Designing a minibinder against a DUF1825 domain-containing protein

The target is a DUF1825 domain-containing protein: MSFFNSEVVRAEMTEIQELQEEVYGNVFKFPSMDKEEKKFHVSLLEKLIDKQRILYTRLSLSDDPEAKQMKDNIYESAKMMGLPDGTDMNVVFNNMSKMLDVMKDQIDKTGSDL

The starting binder is: SKKFLKFFIGIFETYYALKFIFIAINKDPDTAISAADIAESAADSFADEGDDEKFEKISKELIKAVKKLEKQ

The predicted pose of the binder on its target:
Amino acid sequence: MSFFNSEVVRAEMTEIQELQEEVYGNVFKFPSMDKEEKKFHVSLLEKLIDKQRILYTRLSLSDDPEAKQMKDNIYESAKMMGLPDGTDMNVVFNNMSKMLDVMKDQIDKTGSDL
Amino acid sequence: SKKFLKFFIGIFETYYALKFIFIAINKDPDTAISAADIAESAADSFADEGDDEKFEKISKELIKAVKKLEKQ
């Protein structure tokens, strides 16, 4: 069965697109958000990243030749987006997870103990 | 397919969105002010764009903003 024709894959792609619209539509508003708005926005970003990781994992494990070619195309696109040569997608996702953890702690600390 | 590749490029767009937010929270006050100014200018420029064109422009502005702020 083709990877991109799977009902599971298409449902995951739709969920990701909906989250992207909400996250990207507000990313430049982030500096003006209050503490609770920042927490909510970061939680949406965390959900988006988690779903992107799951879908990429499905892609990376697929035997479909189109999925294998797409994995190579994603690898080449990382170079064009300014990431180091030989960028491992697992490293990208792990770095994003580390940044999320730091950011959640910082947002909690920035808030007053009122 | 080009449509699906643009979808997975979204992972890198998410990476730059996260880096922008990370810089806006964790850098010194002058850098945080710069991030806020950049964000305000970018948001104003996208006010009347269609959804697809708006997100492509947002991605380009995120990469530019991160690179500019990292030089400071």

All structures and binding outcomes here are computed, and only experiments could confirm them.

Problem. Is the mutant with F7D, F8Y, Y16W and F22S worse at binding than the starting design, our first reference?

Solution. No, it is predicted to be about equivalent, and the reference stays. Binder positions 7 and 8 lose their hydrophobic packing, while binder Ile9 gains backbone hydrogen bonds with target Gln20 and Gln52, which may compensate.

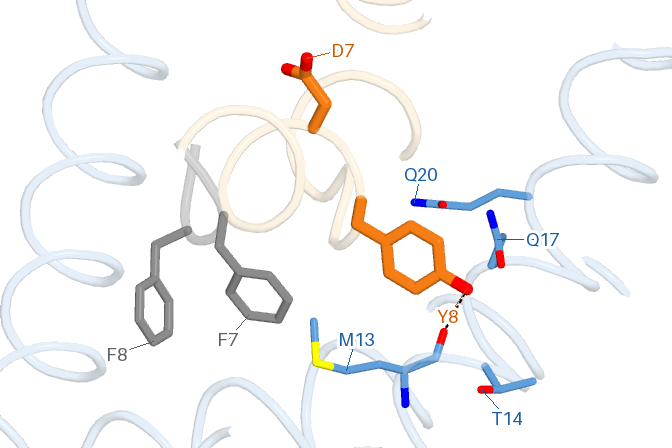
F8Y and F7D near target Met13, Gln17 and Gln20, with the old binder overlaid on the new pose (old side chains gray, new orange, target blue). The close-ups each come from a single predicted structure, whose polar contacts are dashed; the description keeps to bonds found in a majority of the models.

Problem. True or false: the A39W mutant binds less tightly than the reference.

Solution. True, predicted binding is weaker. In the binder's second helix, Ala39 fits against target Phe28 and Pro31. Tryptophan keeps only the first contact, and binder Phe20 also loses target Pro31, which suggests crowding.

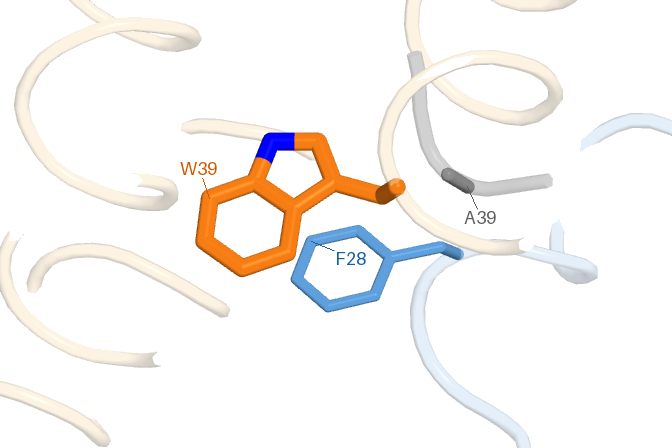
A39W beside target Phe28, with the old binder overlaid on the new pose.

Problem. Can we order I25L without worrying about losing binding?

Solution. Yes, binding is expected to improve, and this becomes the reference. Leucine, late in the first helix, keeps isoleucine's contacts with target Phe30, Met103, Gln106 and Ile107. A new hydrogen bond from binder Asn26 to target Gln106 may contribute.

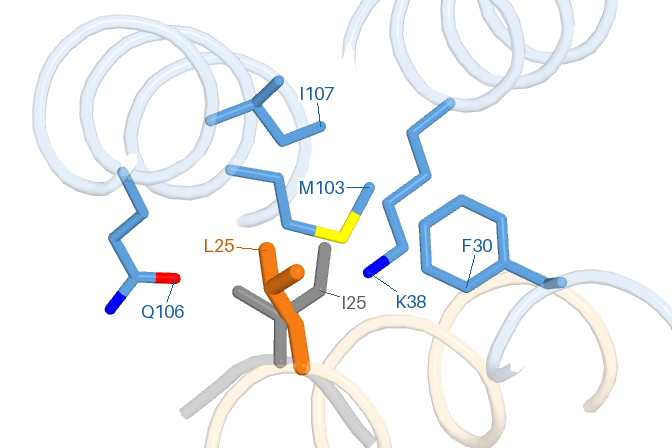
I25L among target Phe30, Met103, Gln106 and Ile107.

Problem. Determine whether the mutant with L5K, L25I and L62N retains, exceeds or falls short of the reference's binding.

Solution. It falls far short in the prediction, with no reliable bound structure to inspect. It undoes the previous gain and puts polar groups where leucines met target Met70, Ile74, Val27 and Phe28, but the blame cannot be divided.

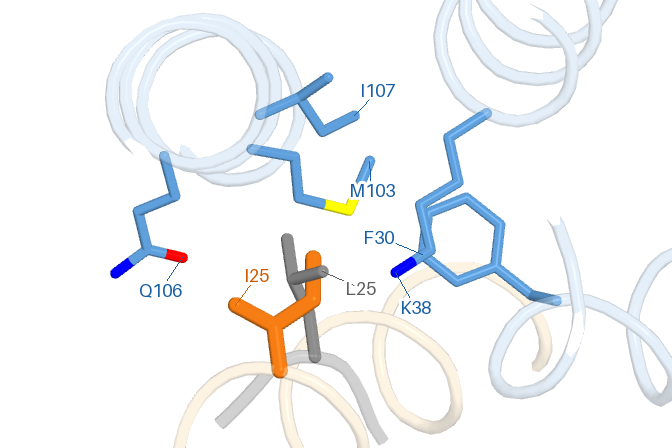
L25I with target Phe30, Met103 and Ile107.

Problem. Does F4V leave affinity intact?

Solution. No, predicted affinity drops. The binder's Phe4 rests against the target's Phe4 and Met13. Valine trades target Met13 for Met70, perhaps because it is too short to span the original patch.

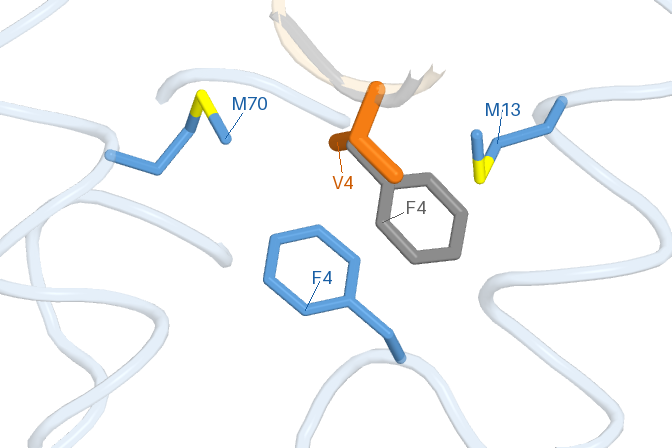
F4V near target Phe4, Met13 and Met70.

Problem. Is the mutant with E13V, I21E and F22N a worse binder than the reference?

Solution. No, it is predicted to be better, and all three changes carry forward. Binder Val13 lies against target Tyr24, Glu21 hydrogen-bonds to target His41, and Asn22 to the backbone of target Met99. Polar groups seem acceptable here when they find partners, though no change is tested alone.

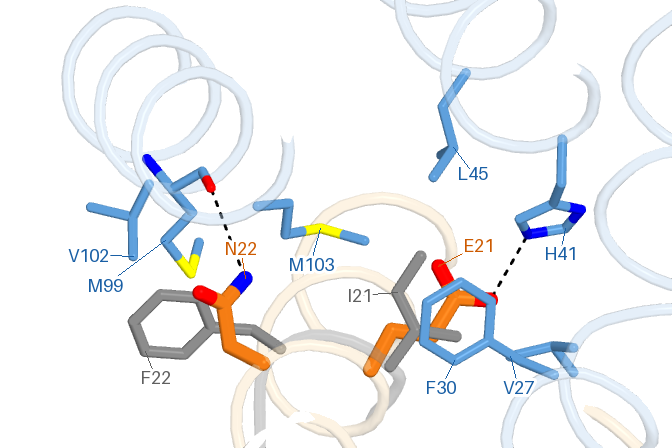
I21E and F22N near target Phe30, His41, Met99 and Met103.

Problem. True or false: F4R, K6Y and F7V together loosen binding.

Solution. False; modelled binding tightens, giving a new reference. Binder Arg4 still reaches target Phe4 and Met13, plausibly through its long carbon chain. Binder Val7 adds contact with target Ile16, and both Tyr6 and Val7 gain backbone hydrogen bonds with target Gln20.

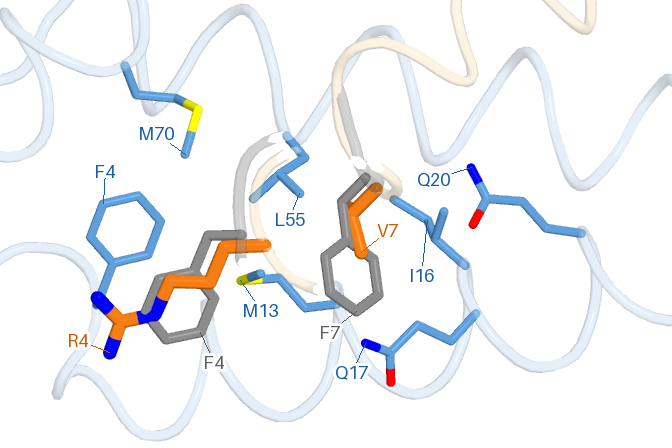
F7V and F4R near target Phe4, Met13, Ile16 and Gln20.

Problem. Can we order Y15L, E40Q, A42K and S59T together without sacrificing binding?

Solution. Yes, predicted binding improves, and all four join the reference. Binder Leu15 keeps target Met96 but loses Met99, Gln40 reaches target Lys29, position 42 leaves target Phe28, and position 59 still only grazes target Met81. These mixed shifts do not clearly explain the gain.

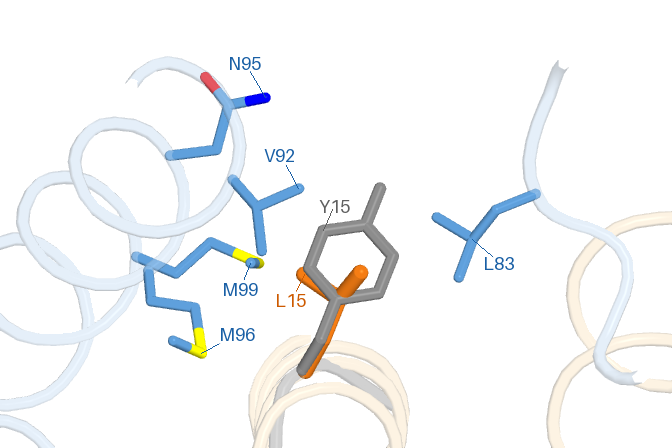
Y15L near target Leu83, Met96 and Met99.

Problem. Determine whether A43V retains, exceeds or falls short of the reference's binding.

Solution. It exceeds it in the prediction and is kept. Alanine at this second-helix position has no lasting contact, whereas valine reaches target Phe28. No other contact changes, so added hydrophobic packing is the likely reason.

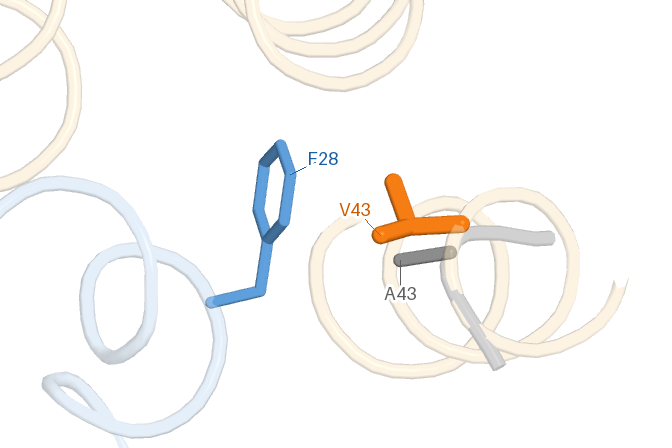
A43V beside target Phe28.

Problem. Do V7A, E21D and V43R leave affinity intact?

Solution. No, computed affinity drops. Binder Ala7 loses target Ile16, Gln17 and Gln20, and the shorter Asp21 keeps its bond to target His41 but loses Val27. These losses may outweigh the hydrogen bond that binder Arg43 makes to target Ser32.

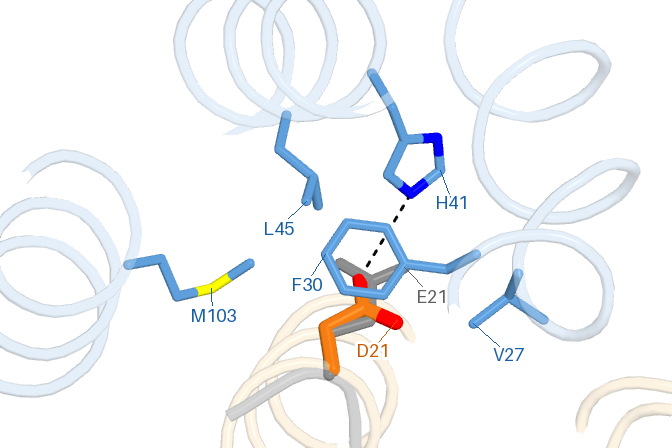
E21D near target Val27, Phe30, His41 and Met103.

Problem. Is the L15M mutant worse at binding than the reference?

Solution. No, it is predicted to be equivalent, and leucine stays. Methionine keeps target Met96 and adds Leu83 without evident benefit, so either hydrophobic side chain seems adequate.

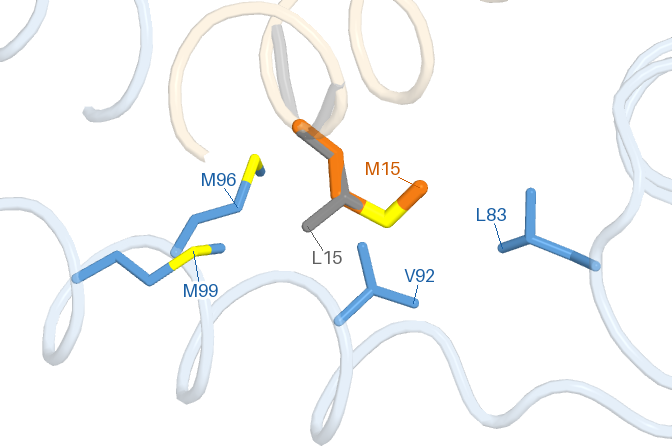
L15M near target Leu83, Val92 and Met96.

Problem. True or false: the mutant with E21R, A36F and L62Y binds less tightly than the reference.

Solution. True, predicted binding is far weaker, and the binder cannot be placed with confidence. Arginine might disrupt the pairing with target His41, and the new rings might crowd target Phe28, but both ideas are conjecture.

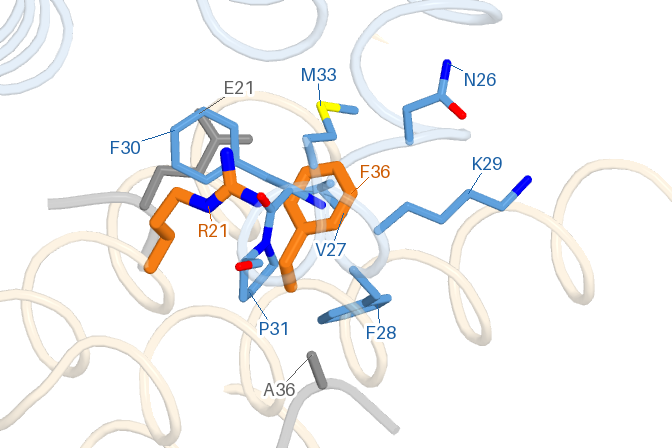
E21R and A36F overlaid on the reference pose, near target Val27, Phe28, Phe30 and Pro31.

Problem. Can we order I58T without fear of losing binding?

Solution. Yes, binding is expected to hold steady, and the reference stands. Either side chain at this third-helix position only brushes target Tyr24 and Phe28, so probably little is at stake.

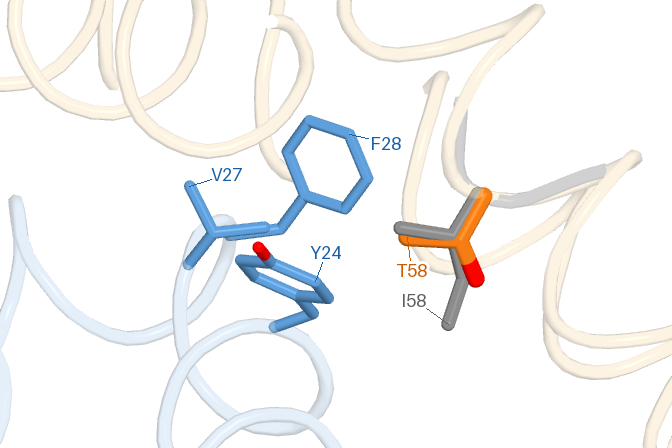
I58T near target Tyr24, Val27 and Phe28.

Problem. Determine whether the mutant with L5M, G10A, K19Y and F55L retains, exceeds or falls short of the reference's binding.

Solution. Its predicted binding falls short. Several contacts appear, including binder Ala10 against target Gln20 and Tyr24, but binder Tyr6 and Val7 lose their backbone bonds with target Gln20. The added methyl may nudge the helix away, though the other changes could matter too.

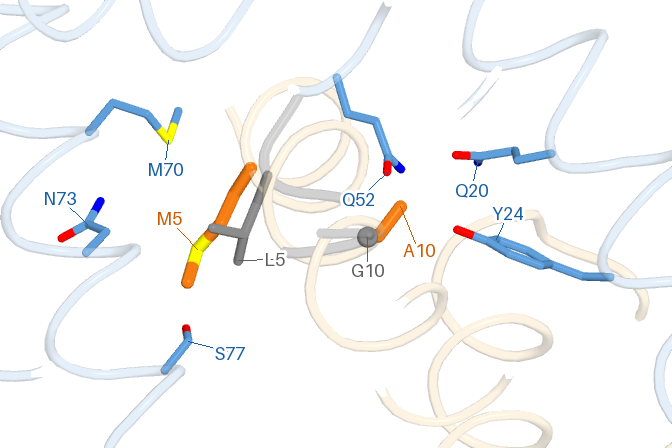
G10A and L5M near target Gln20, Tyr24, Gln52 and Met70.

Problem. Does E61L leave affinity intact?

Solution. Yes, modelled affinity is about the same, and glutamate stays. Both residues touch target Phe28 from the third helix, suggesting that the charge matters little.

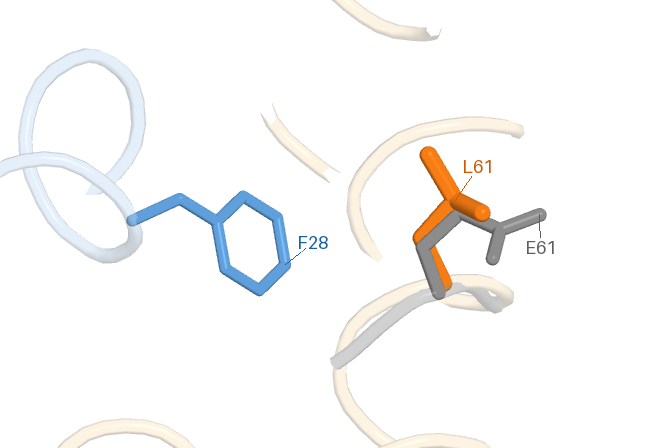
E61L beside target Phe28.

Problem. Is the A39P mutant worse at binding than the reference?

Solution. Yes, it is predicted to be worse. Proline still meets target Phe28, so the contacts offer no explanation. It lacks the amide hydrogen that a helix uses and may distort the binder's second helix.

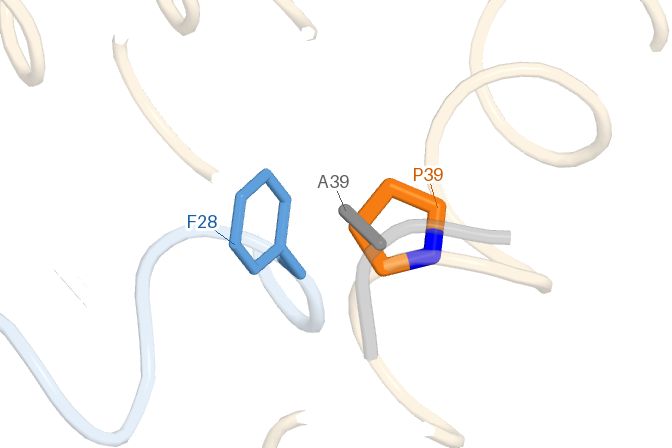
A39P beside target Phe28.

Problem. True or false: I11L, N22G and F55D together weaken binding.

Solution. True, and the predicted loss is large. Binder position 11 loses target Gln52 and Tyr56, position 22 its hydrogen bond to target Met99, and position 55 its packing against target Tyr24. Any of these could contribute.

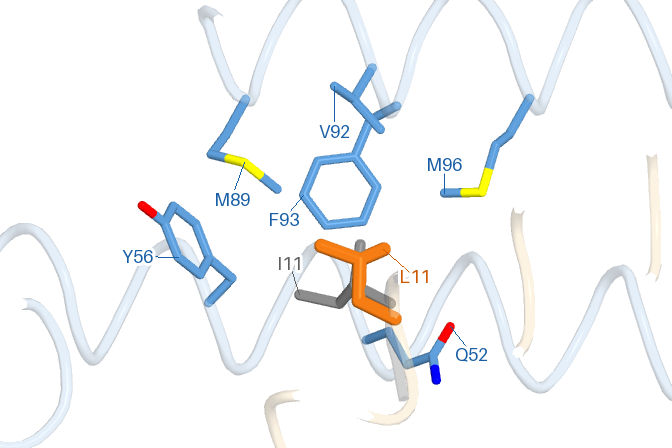
I11L among target Gln52, Tyr56, Met89, Phe93 and Met96.

Problem. Can we order L5D, G10N and A39K together without worrying about binding?

Solution. No, predicted binding drops sharply. Binder Asp5 leaves target Asn73, and Asn10 loses glycine's backbone bonds with target Tyr24 and Gln52, while Lys39 still touches target Phe28. As with G10A, limited room at position 10 is plausible but unproven.

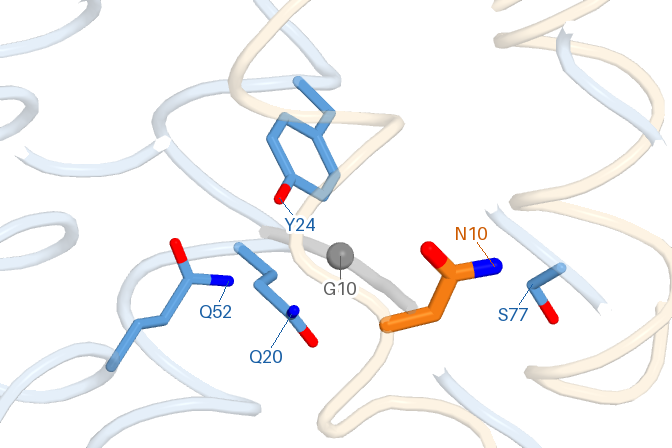
G10N near target Gln20, Tyr24, Gln52 and Ser77.

The best design is the reference established by A43V, predicted to bind far better than the start. It carries F4R, K6Y, F7V, E13V, Y15L, I21E, F22N, I25L, E40Q, A42K, A43V and S59T: SKKRLYVFIGIFVTLYALKFENIALNKDPDTAISAADIAQSKVDSFADEGDDEKFEKITKELIKAVKKLEKQ

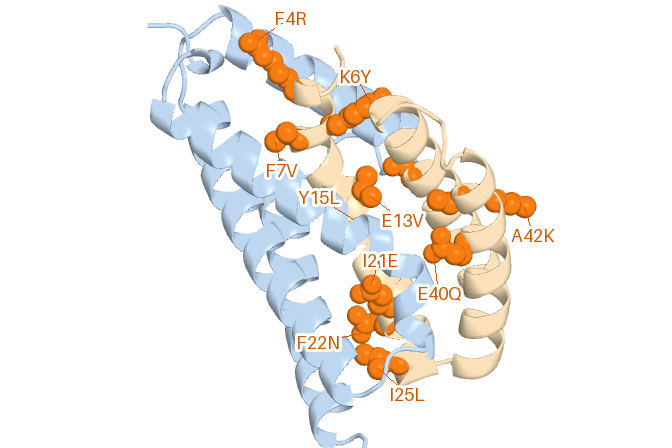
The final complex, with the target pale blue, the binder pale orange and side chains that differ from the start as orange spheres.

What, then, does this target want? The predictions favor a helix that lays Phe8, Ile11, Phe12 and Leu18 along the target's methionine-rich surface, with a long side chain at position 4, leucine or methionine at 15, and leucine over isoleucine at 25. They also favor polar groups with partners: backbone bonds from binder positions 6 and 7 to target Gln20, binder Gly10 and Thr14 with target Tyr24 and Gln52, binder Glu21 with target His41, and binder Asn22 with the backbone of target Met99. Against target Phe28, they prefer the binder's compact Ala39 and Val43, while positions 58 and 61 tolerate the changes tried.

The predictions argue against valine at binder position 4 and tryptophan or proline at 39. More tentatively, because these changes come in groups, they discourage enlarging Gly10, replacing Ile11 or Glu21, and putting charged or polar residues in place of Leu5, Phe55 or Leu62.